The target was a bacterial lipocalin-like domain-containing protein, and the sequence used may represent just one of its domains.

Target sequence: MLVAGLLGAGCRPESSVGDRQTAAHDLVGQWRAKVQFRSGAFTAIRDLEFAYVYNSGGTMMESSNYDAAPPVPPAYGIWRKTGPNQFETKYEFYVTKAPARLEDLTGGGGWLPAGRGVFLERITISDDGDSFASTIRYQALDQAGRAAEGGGEAEGRGVRLRF

The binder was a nanobody (VHH) of 120 residues, with this starting sequence: DVQLVESGGGLVQAGGSLRLSCAASGFIFSREIMYWGRQAPGKGREWVSGIDDDGSDIAYASSVKGRFTISRDNAKNTLYLQMNNLKPEDTALYYCAKVGYKGGKLTVYWGQGTQVTVSS

Modelled complex:
């Protein structure tokens, strides 16, 4: 009875319409997540949030509300699809530290370099496309790029920013 | 919430020793540089010593160098100040501190302090 529908798949590909309505969702866009560490040094931190921008083409940025001094700079990273509604992202930020002489900072001096932080996050987007659940692994690196202490594992629960 | 609670102060004769402790909570202690400061009667607060997160970078005010030793125990979230050969000029309220960055503004978080009194 519906032979015309099968012919339309070549001329009007079901993937262009059906995938948007019934299949996997795209990570591209803006998200805000609540993040809770379950192991490592950050388990006592409450109300931690990450904000993300995911770009088409596989780049992304992240920032957080973590109350650090010096402030944590934005992270920059990459992402890729790993399955239906499934993605992974890797992002890094520079770490800085205050000088041991407090007067050097309060007298108008600057922050000192102290390495990088690296996140690996695996993301599953909900069926309606408006939320995600994730697992996060954090690794600290010293200035030589070697593993340092202070890593941990966390979980994220994100919502898509919409008008 | 950042909490810094100092202890170990007291009255001591000149030449004596005291060990101060600072219990820290509400932040990742093992990732933060920490400081000791003090305030003598009628004077402003002054920096005494600082120690970075792994203890590899340490600095002292010239007035205490060689007599005071800062240290930390990251497993116990505790900062220490060993004060030897104390002088009457060391009489002050001693505070531990960390820097924070709140609402775009550099902020120094101070504890409530522990009193050290050195009699001559």
């Amino acid at each position: 009875m519906l032979v015309a529908g099968l012919l339309g798949a070549g001329c009007r590909p079901e993937s262009s319409v059906g995938d948007r309505q019934t299949a996997a969702h795209d990570l591209v866009g803006q998200w805000r997540a609540k993040v809770q560490f379950r192991s490592g040094a950050f388990t006592a931190i409450r109300d931690l949030e990450f904000a993300y921008v995911y770009n088409s083409g596989g780049t992304m940025m992240e920032s957080s509300n973590y109350d650090a001094a010096p402030p944590v700079p934005p992270a920059y990273g990459i992402w890729r699809k790993t399955g239906p509604n499934q993605f992974e992202t890797k992002y890094e930020f520079y770490v800085t530290k205050a000088p041991a002489r407090l007067e050097d900072l309060t007298g108008g001096g600057g922050w000192l370099p102290a390495g990088r932080g690296v996140f690996l996050e695996r993301i599953t987007i909900s069926d309606d496309g408006d939320s995600f659940a994730s697992t996060i692994r954090y690794q600290a690196l010293d200035q030589a790029g070697r593993a340092a202490e202070g890593g941990g594992e966390a979980e994220g629960r994100g919502v898509r920013l919409r008008f | 919430d950042v909490q810094l609670v100092e202890s170990g102060g007291g009255l001591v004769q000149a030449g004596g020793s005291l060990r101060l402790s600072c219990a820290a909570s509400g932040f990742i202690f093992s990732r933060e540089i920490m400081y000791w400061g003090r305030q003598a009667p009628g004077k402003g607060r002054e920096w005494v010593s600082g120690i970075d997160d792994d203890g590899s970078d340490i600095a002292y005010a010239s007035s205490v160098k060689g007599r005071f030793t800062i240290s930390r125990d990251n497993a116990k979230n505790t900062l220490y100040l060993q004060m030897n050969n104390l002088k009457p000029e060391d009489t002050a309220l001693y505070y531990c501190a960390k820097v924070g960055y709140k609402g775009g503004k550099l902020t120094v978080y101070w504890g409530q302090g522990t009193q050290v009194t050195v009699s001559s």

The site consisted mostly of loops. It included the target stretch K97–E103 with nearby L105 and W111, a loop spanning Y66–P71, and a patch formed by A41, F42 and I45. Residues are numbered sequentially along each chain, without an antibody numbering scheme. All structures and binding effects described here were computed, and none was measured.

## Trial 1: Y35→R

The CDR1 edit Y35→R was predicted to be strongly deleterious. In the parent, at this point the starting design, Y35 hydrogen-bonded to the backbone of target P99 and rested against A100 and L102. The variant could not be placed reliably on the target. A charged, flexible side chain probably suited this nonpolar spot poorly.

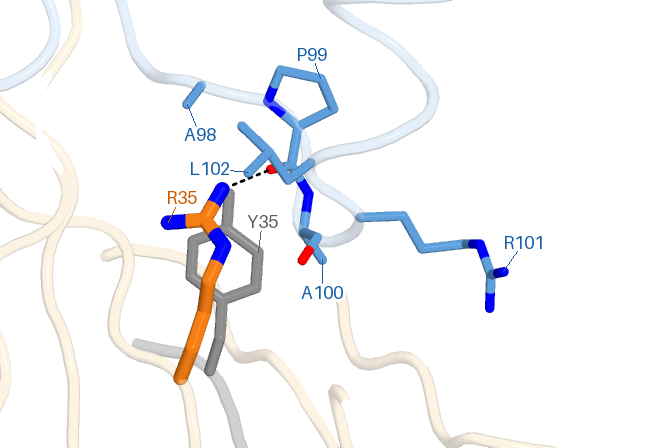
Y35→R beside target A98–L102, with the old side chain gray, the new one orange and target residues blue. The close-ups each come from a single predicted structure, whose polar contacts are dashed; only those that persist from model to model count as bonds in the text.

## Trial 2: I33→Y

Computed binding went down with I33→Y in CDR1. The isoleucine had lain against target A98, P99 and A100, whereas the variant had no dependable binding geometry. A large ring may have been hard to fit so close to this loop.

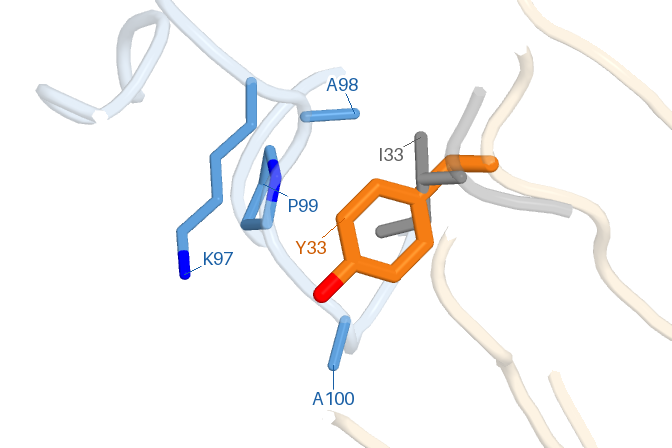
I33→Y with target K97, A98, P99 and A100.

## Trial 3: E32→R

The charge reversal E32→R in CDR1 was predicted to be neutral and was not kept. Glutamate had only grazed target A69, while arginine hydrogen-bonded to the backbone of target D67 and met A68. Elsewhere, binder A59 reached target R101, but binder V99 lost target W111 and binder W110 lost target L102. These gains and losses may have cancelled.

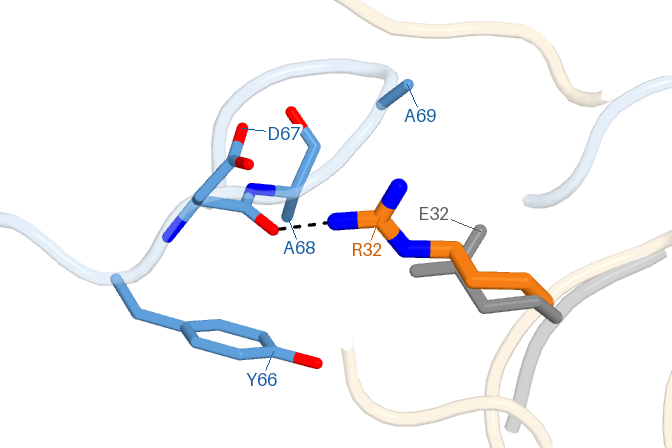
E32→R with target Y66, D67, A68 and A69.

## Trial 4: Y35→D

With Y35→D, predicted affinity was far lower than the parent's. No trustworthy complex emerged to compare with tyrosine's hold on target P99, A100 and L102. Aspartate was probably too short for the backbone hydrogen bond and costly to bury. Since arginine had fared similarly, the sign of the charge did not appear to be the issue.

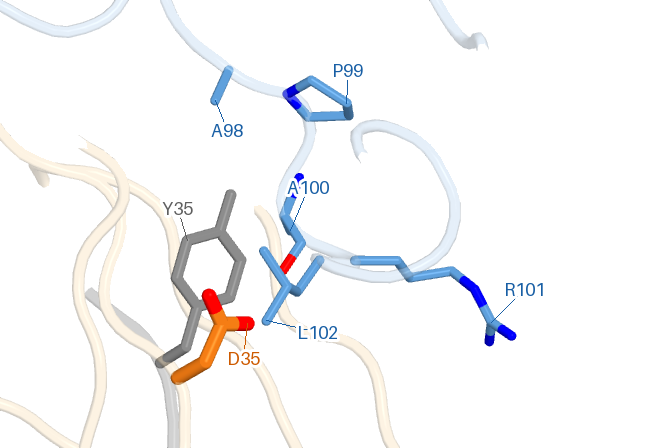
Y35→D with the target stretch A98–L102.

## Trial 5: I28→V

The CDR1 edit I28→V was predicted to be beneficial, and the variant became the parent. Valine touched the same hydrophobic target residues as isoleucine: A41, F42, I45 and Y66. The contacts therefore did not explain the gain, although the smaller branched side chain may have fitted more comfortably.

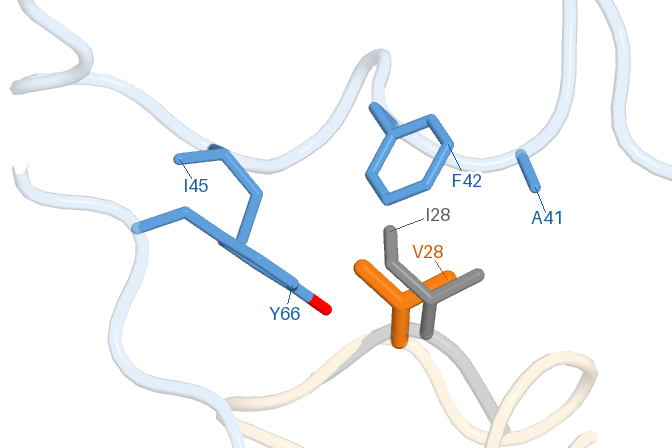
I28→V with target A41, F42, I45 and Y66.

## Trial 6: G100→L

The modelled interface deteriorated with G100→L in CDR3. Glycine and leucine alike made only marginal contact with target A69, so the added side chain found no new partner. The contacts gave no clear cause for the decline.

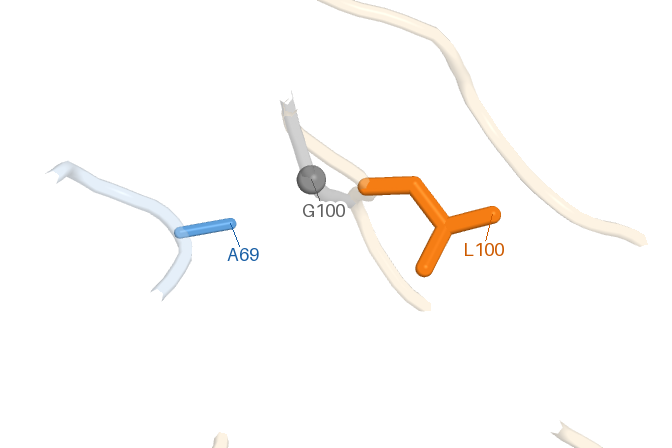
Binder edit G100→L with target A69.

## Trial 7: Y101→R

The CDR3 variant Y101→R was predicted to bind more weakly. In the parent, the tyrosine lay against target A69, P71 and W111, of which arginine retained only P71. An aromatic ring offers a broad face to such nonpolar groups, and arginine probably covered them less well.

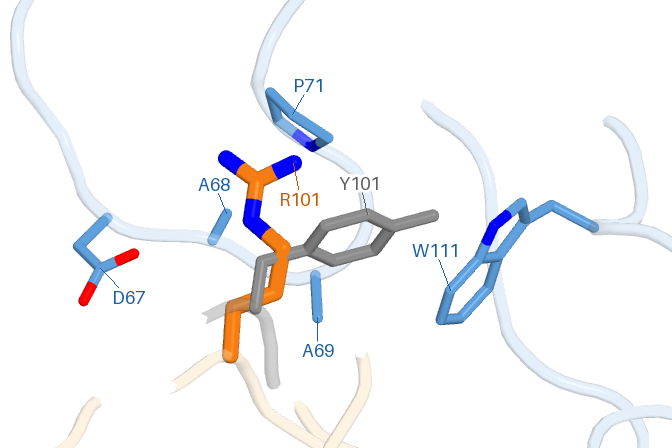
Binder edit Y101→R with target D67–A69, P71 and W111.

## Trial 8: G100→W

Predicted affinity was lower with G100→W. Despite its size, tryptophan merely skimmed target A69, as glycine had. A cost to the shape of CDR3 was possible, but the contacts did not establish one.

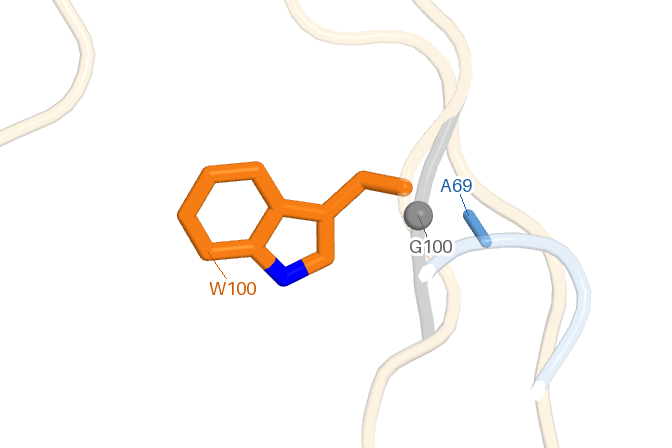
Binder edit G100→W beside target A69.

## Trial 9: I33→T

Computed binding went up with I33→T, which joined I28→V in the parent. Isoleucine had made nonpolar contact with target A98, P99 and A100. Threonine stayed against A98 and hydrogen-bonded to its backbone. Taken with the tyrosine result, this suggested that the position suited a compact side chain able to pair with exposed backbone.

Other shifts may have contributed. Binder S30 gained a hydrogen bond to target E149, binder R31 bonded to the backbone of target A114, and binder D53 formed a salt bridge with target K97. Meanwhile binder V28, R31 and V108 lost contact with target I45, F42 and L102, respectively.

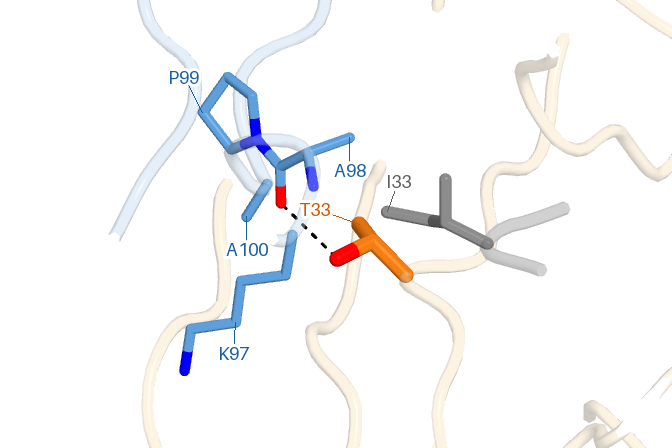
I33→T with target K97, A98, P99 and A100.

## Trial 10: Y35→I

Y35→I was predicted to be deleterious. Isoleucine kept contact with target L102 but gave up A100 and the hydrogen bond to the P99 backbone. Binder T33 bonded to that backbone instead, while losing its nonpolar contact with target A98. Binder V28 gained target I45 and Y66, and the hydrogen bonds from binder S30 and R31 disappeared. Hydrophobicity alone apparently could not replace tyrosine's reach and hydroxyl.

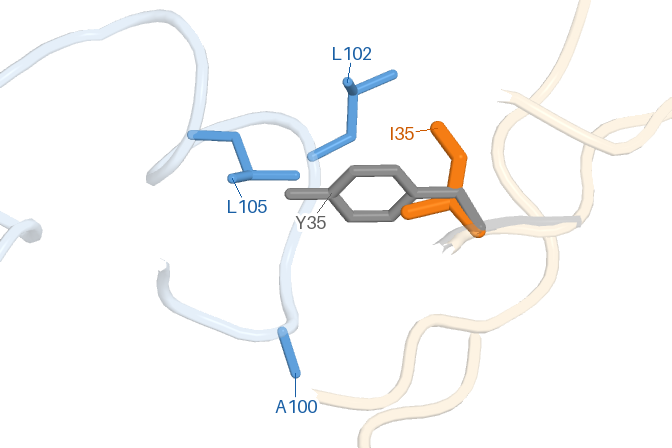
Y35→I with target A100, L102 and L105, the old binder superimposed on the new pose.

## Trial 11: G100→I

Computed binding was essentially unchanged by G100→I, and the parent kept glycine. Both residues only brushed target A69. The contacts did not reveal why isoleucine was tolerated when leucine and tryptophan, tried in an earlier parent, were not.

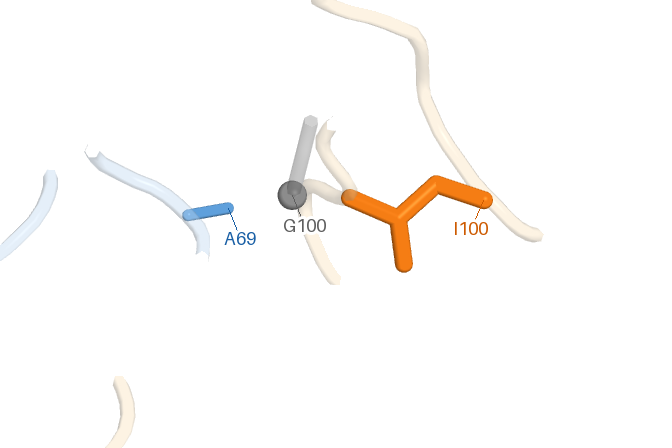
Binder edit G100→I with target A69.

## Trial 12: I51→F

The CDR2 edit I51→F was predicted to be neutral and was not carried forward. Neither side chain made much contact with target A100. Binder S56 gained a hydrogen bond to target K97, while binder S30 and R31 lost theirs to target E149 and A114. The side chain at position 51 seemed to contribute little directly.

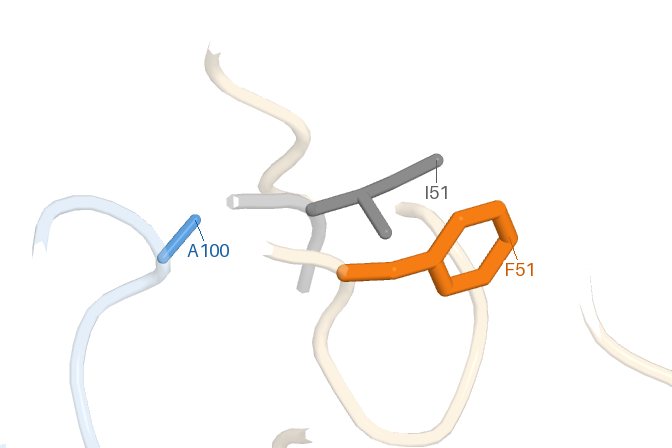
I51→F with target A100.

## Trial 13: G50→D

Computed binding went down sharply with G50→D in CDR2. Glycine had sat just within reach of target A100, and the variant's placement was uncertain. Because binder Y35, W47 and A59 also gathered around that alanine, there was probably little room for a side chain, particularly a charged one.

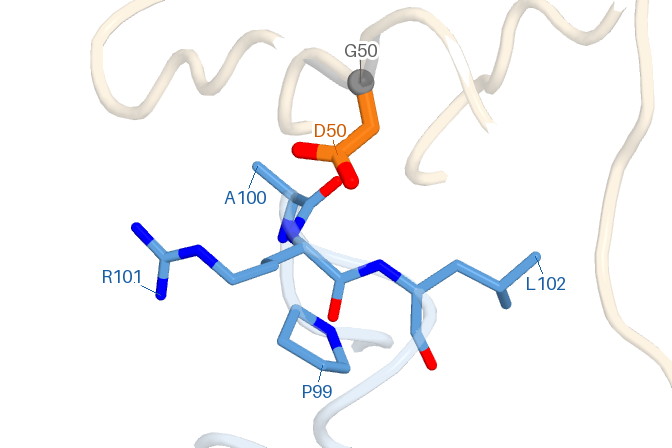
G50→D with target P99–L102, the variant superimposed on the parent's pose.

## Trial 14: G50→L

The G50→L variant was predicted to bind far more weakly. Where glycine had allowed a light touch on target A100, leucine gave no reliable arrangement of the complex. Large penalties for both a charged and a nonpolar residue pointed to crowding as the likely shared cause.

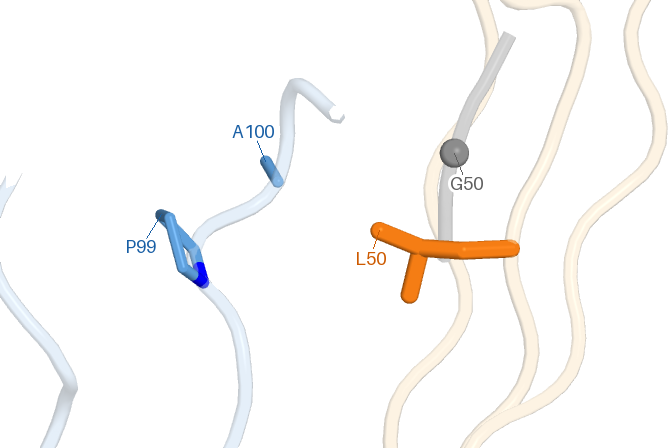
G50→L with target P99 and A100.

## Trial 15: R31→I

Predicted affinity was much higher with R31→I in CDR1, and the edit entered the parent alongside I28→V + I33→T. Arginine had hydrogen-bonded to the backbone of target A114 and touched A148. Isoleucine instead settled against target F42.

The gain came despite the further loss of the hydrogen bond from binder S30 to target E149 and the salt bridge from binder D53 to target K97. Covering the phenylalanine with a compact hydrophobic group was plausibly worth more than these polar links, which must compete with water.

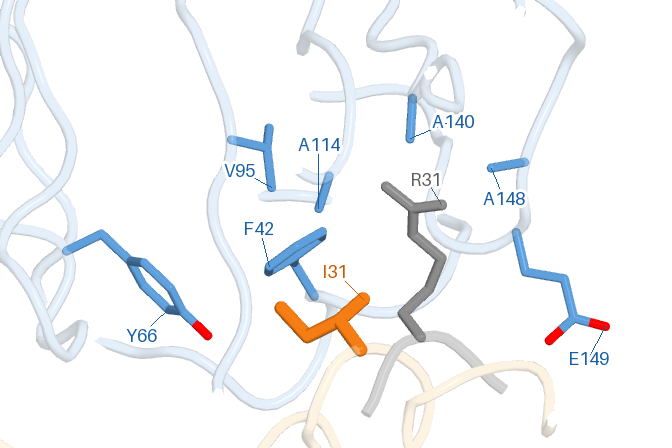
R31→I with surrounding target residues, including F42, A114, A148 and E149.

## Trial 16: L106→S

The CDR3 edit L106→S left predicted affinity about level, and leucine was retained. It had leaned on target L105 and W111, which serine scarcely reached. The contact seemed dispensable, perhaps because binder V99 also lay against this patch.

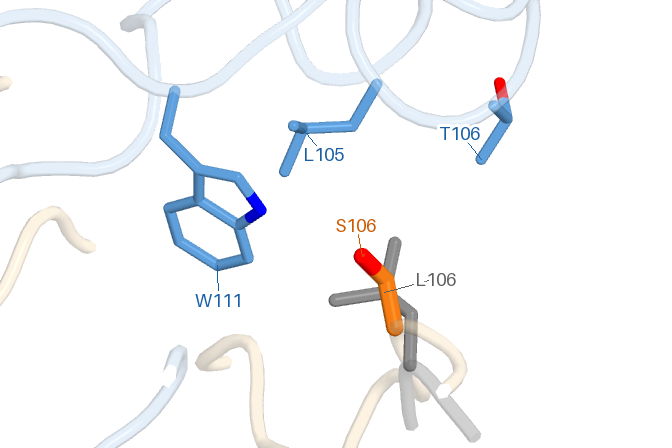
Binder edit L106→S with target L105, T106 and W111.

## Trial 17: Y35→I

Y35→I, now made in the parent carrying I31, was predicted to be strongly deleterious. Isoleucine again held target L102 but lost A100 and the bond to the P99 backbone. Binder T33 picked up that bond and met target A100 and L105, giving up nonpolar contact with A98.

This time binder W47 also lost its hydrogen bond to the backbone of target A100, and binder A59 lost contact with the same residue. This wider loosening may explain why the penalty was larger than in trial 10.

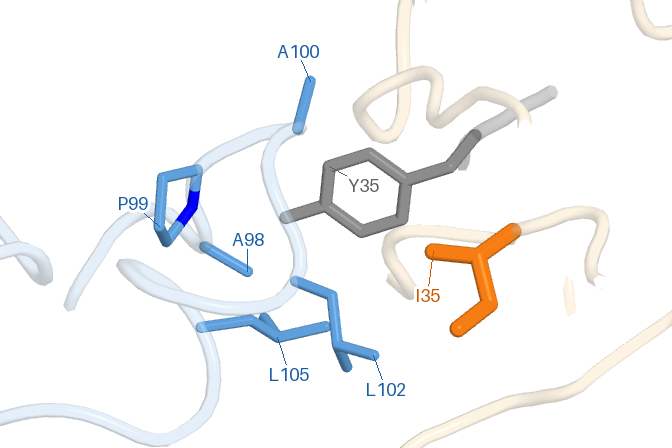
Y35→I with target A98–A100, L102 and L105.

## Trial 18: Y101→V

The modelled interface deteriorated with Y101→V. Tyrosine had spanned target A69 and P71, but valine reached only A69. Arginine had earlier kept only P71, so the ring's advantage probably lay in covering both.

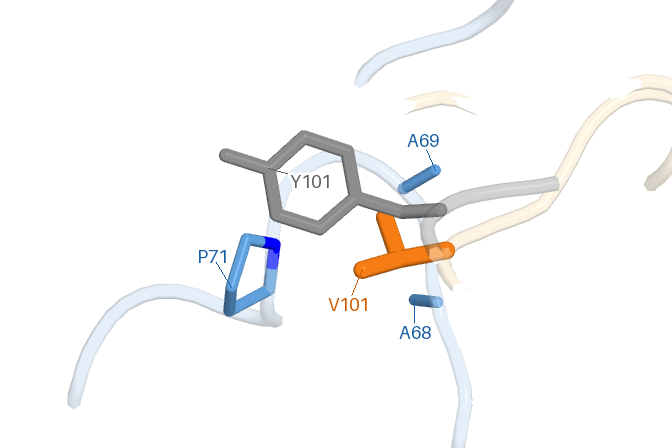
Binder edit Y101→V with target A68, A69 and P71.

## Best design

The best design carried I28→V + R31→I + I33→T, all in CDR1. It was predicted to bind far more tightly than the starting design, and its interface was modelled with confidence.

Final sequence: DVQLVESGGGLVQAGGSLRLSCAASGFVFSIETMYWGRQAPGKGREWVSGIDDDGSDIAYASSVKGRFTISRDNAKNTLYLQMNNLKPEDTALYYCAKVGYKGGKLTVYWGQGTQVTVSS

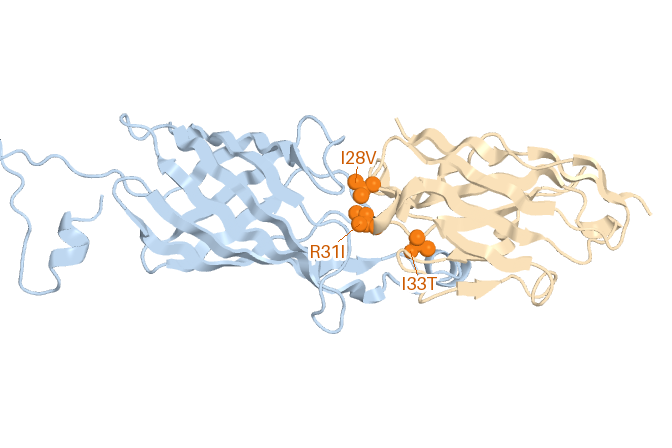
The final complex, with the target pale blue, the binder pale orange and side chains that differ from the start as orange spheres.

## What this target wants from a binder

The predictions favored a close fit around target K97–L102, with hydrogen bonds to its backbone. In the best design, binder T33 bonded to target A98, binder Y35 to target P99, and binder W47 and D57 to target A100, while binder D52 formed a salt bridge with target K97. Position 33 did best with a small hydroxyl-bearing residue, and tyrosine outperformed every replacement at 35. Binder W47, D52 and D57 were never edited, so their importance was inferred from contacts alone.

Around this core, the predictions favored compact hydrophobic residues at binder positions 28 and 31, facing the target's F42 patch, and tyrosine at binder 101, across target A69 and P71. Binder V99, L106 and V108 covered the target's L102, L105 and W111 surface, although serine was tolerated at 106.

The predictions argued against replacing binder G50, putting charge at 35, adding a bulky ring at 33 or removing the ring at 101. Larger residues at binder 100 were neutral at best. Added polar contacts did not reliably raise computed binding, and the largest predicted gain came when several were exchanged for hydrophobic contact with target F42.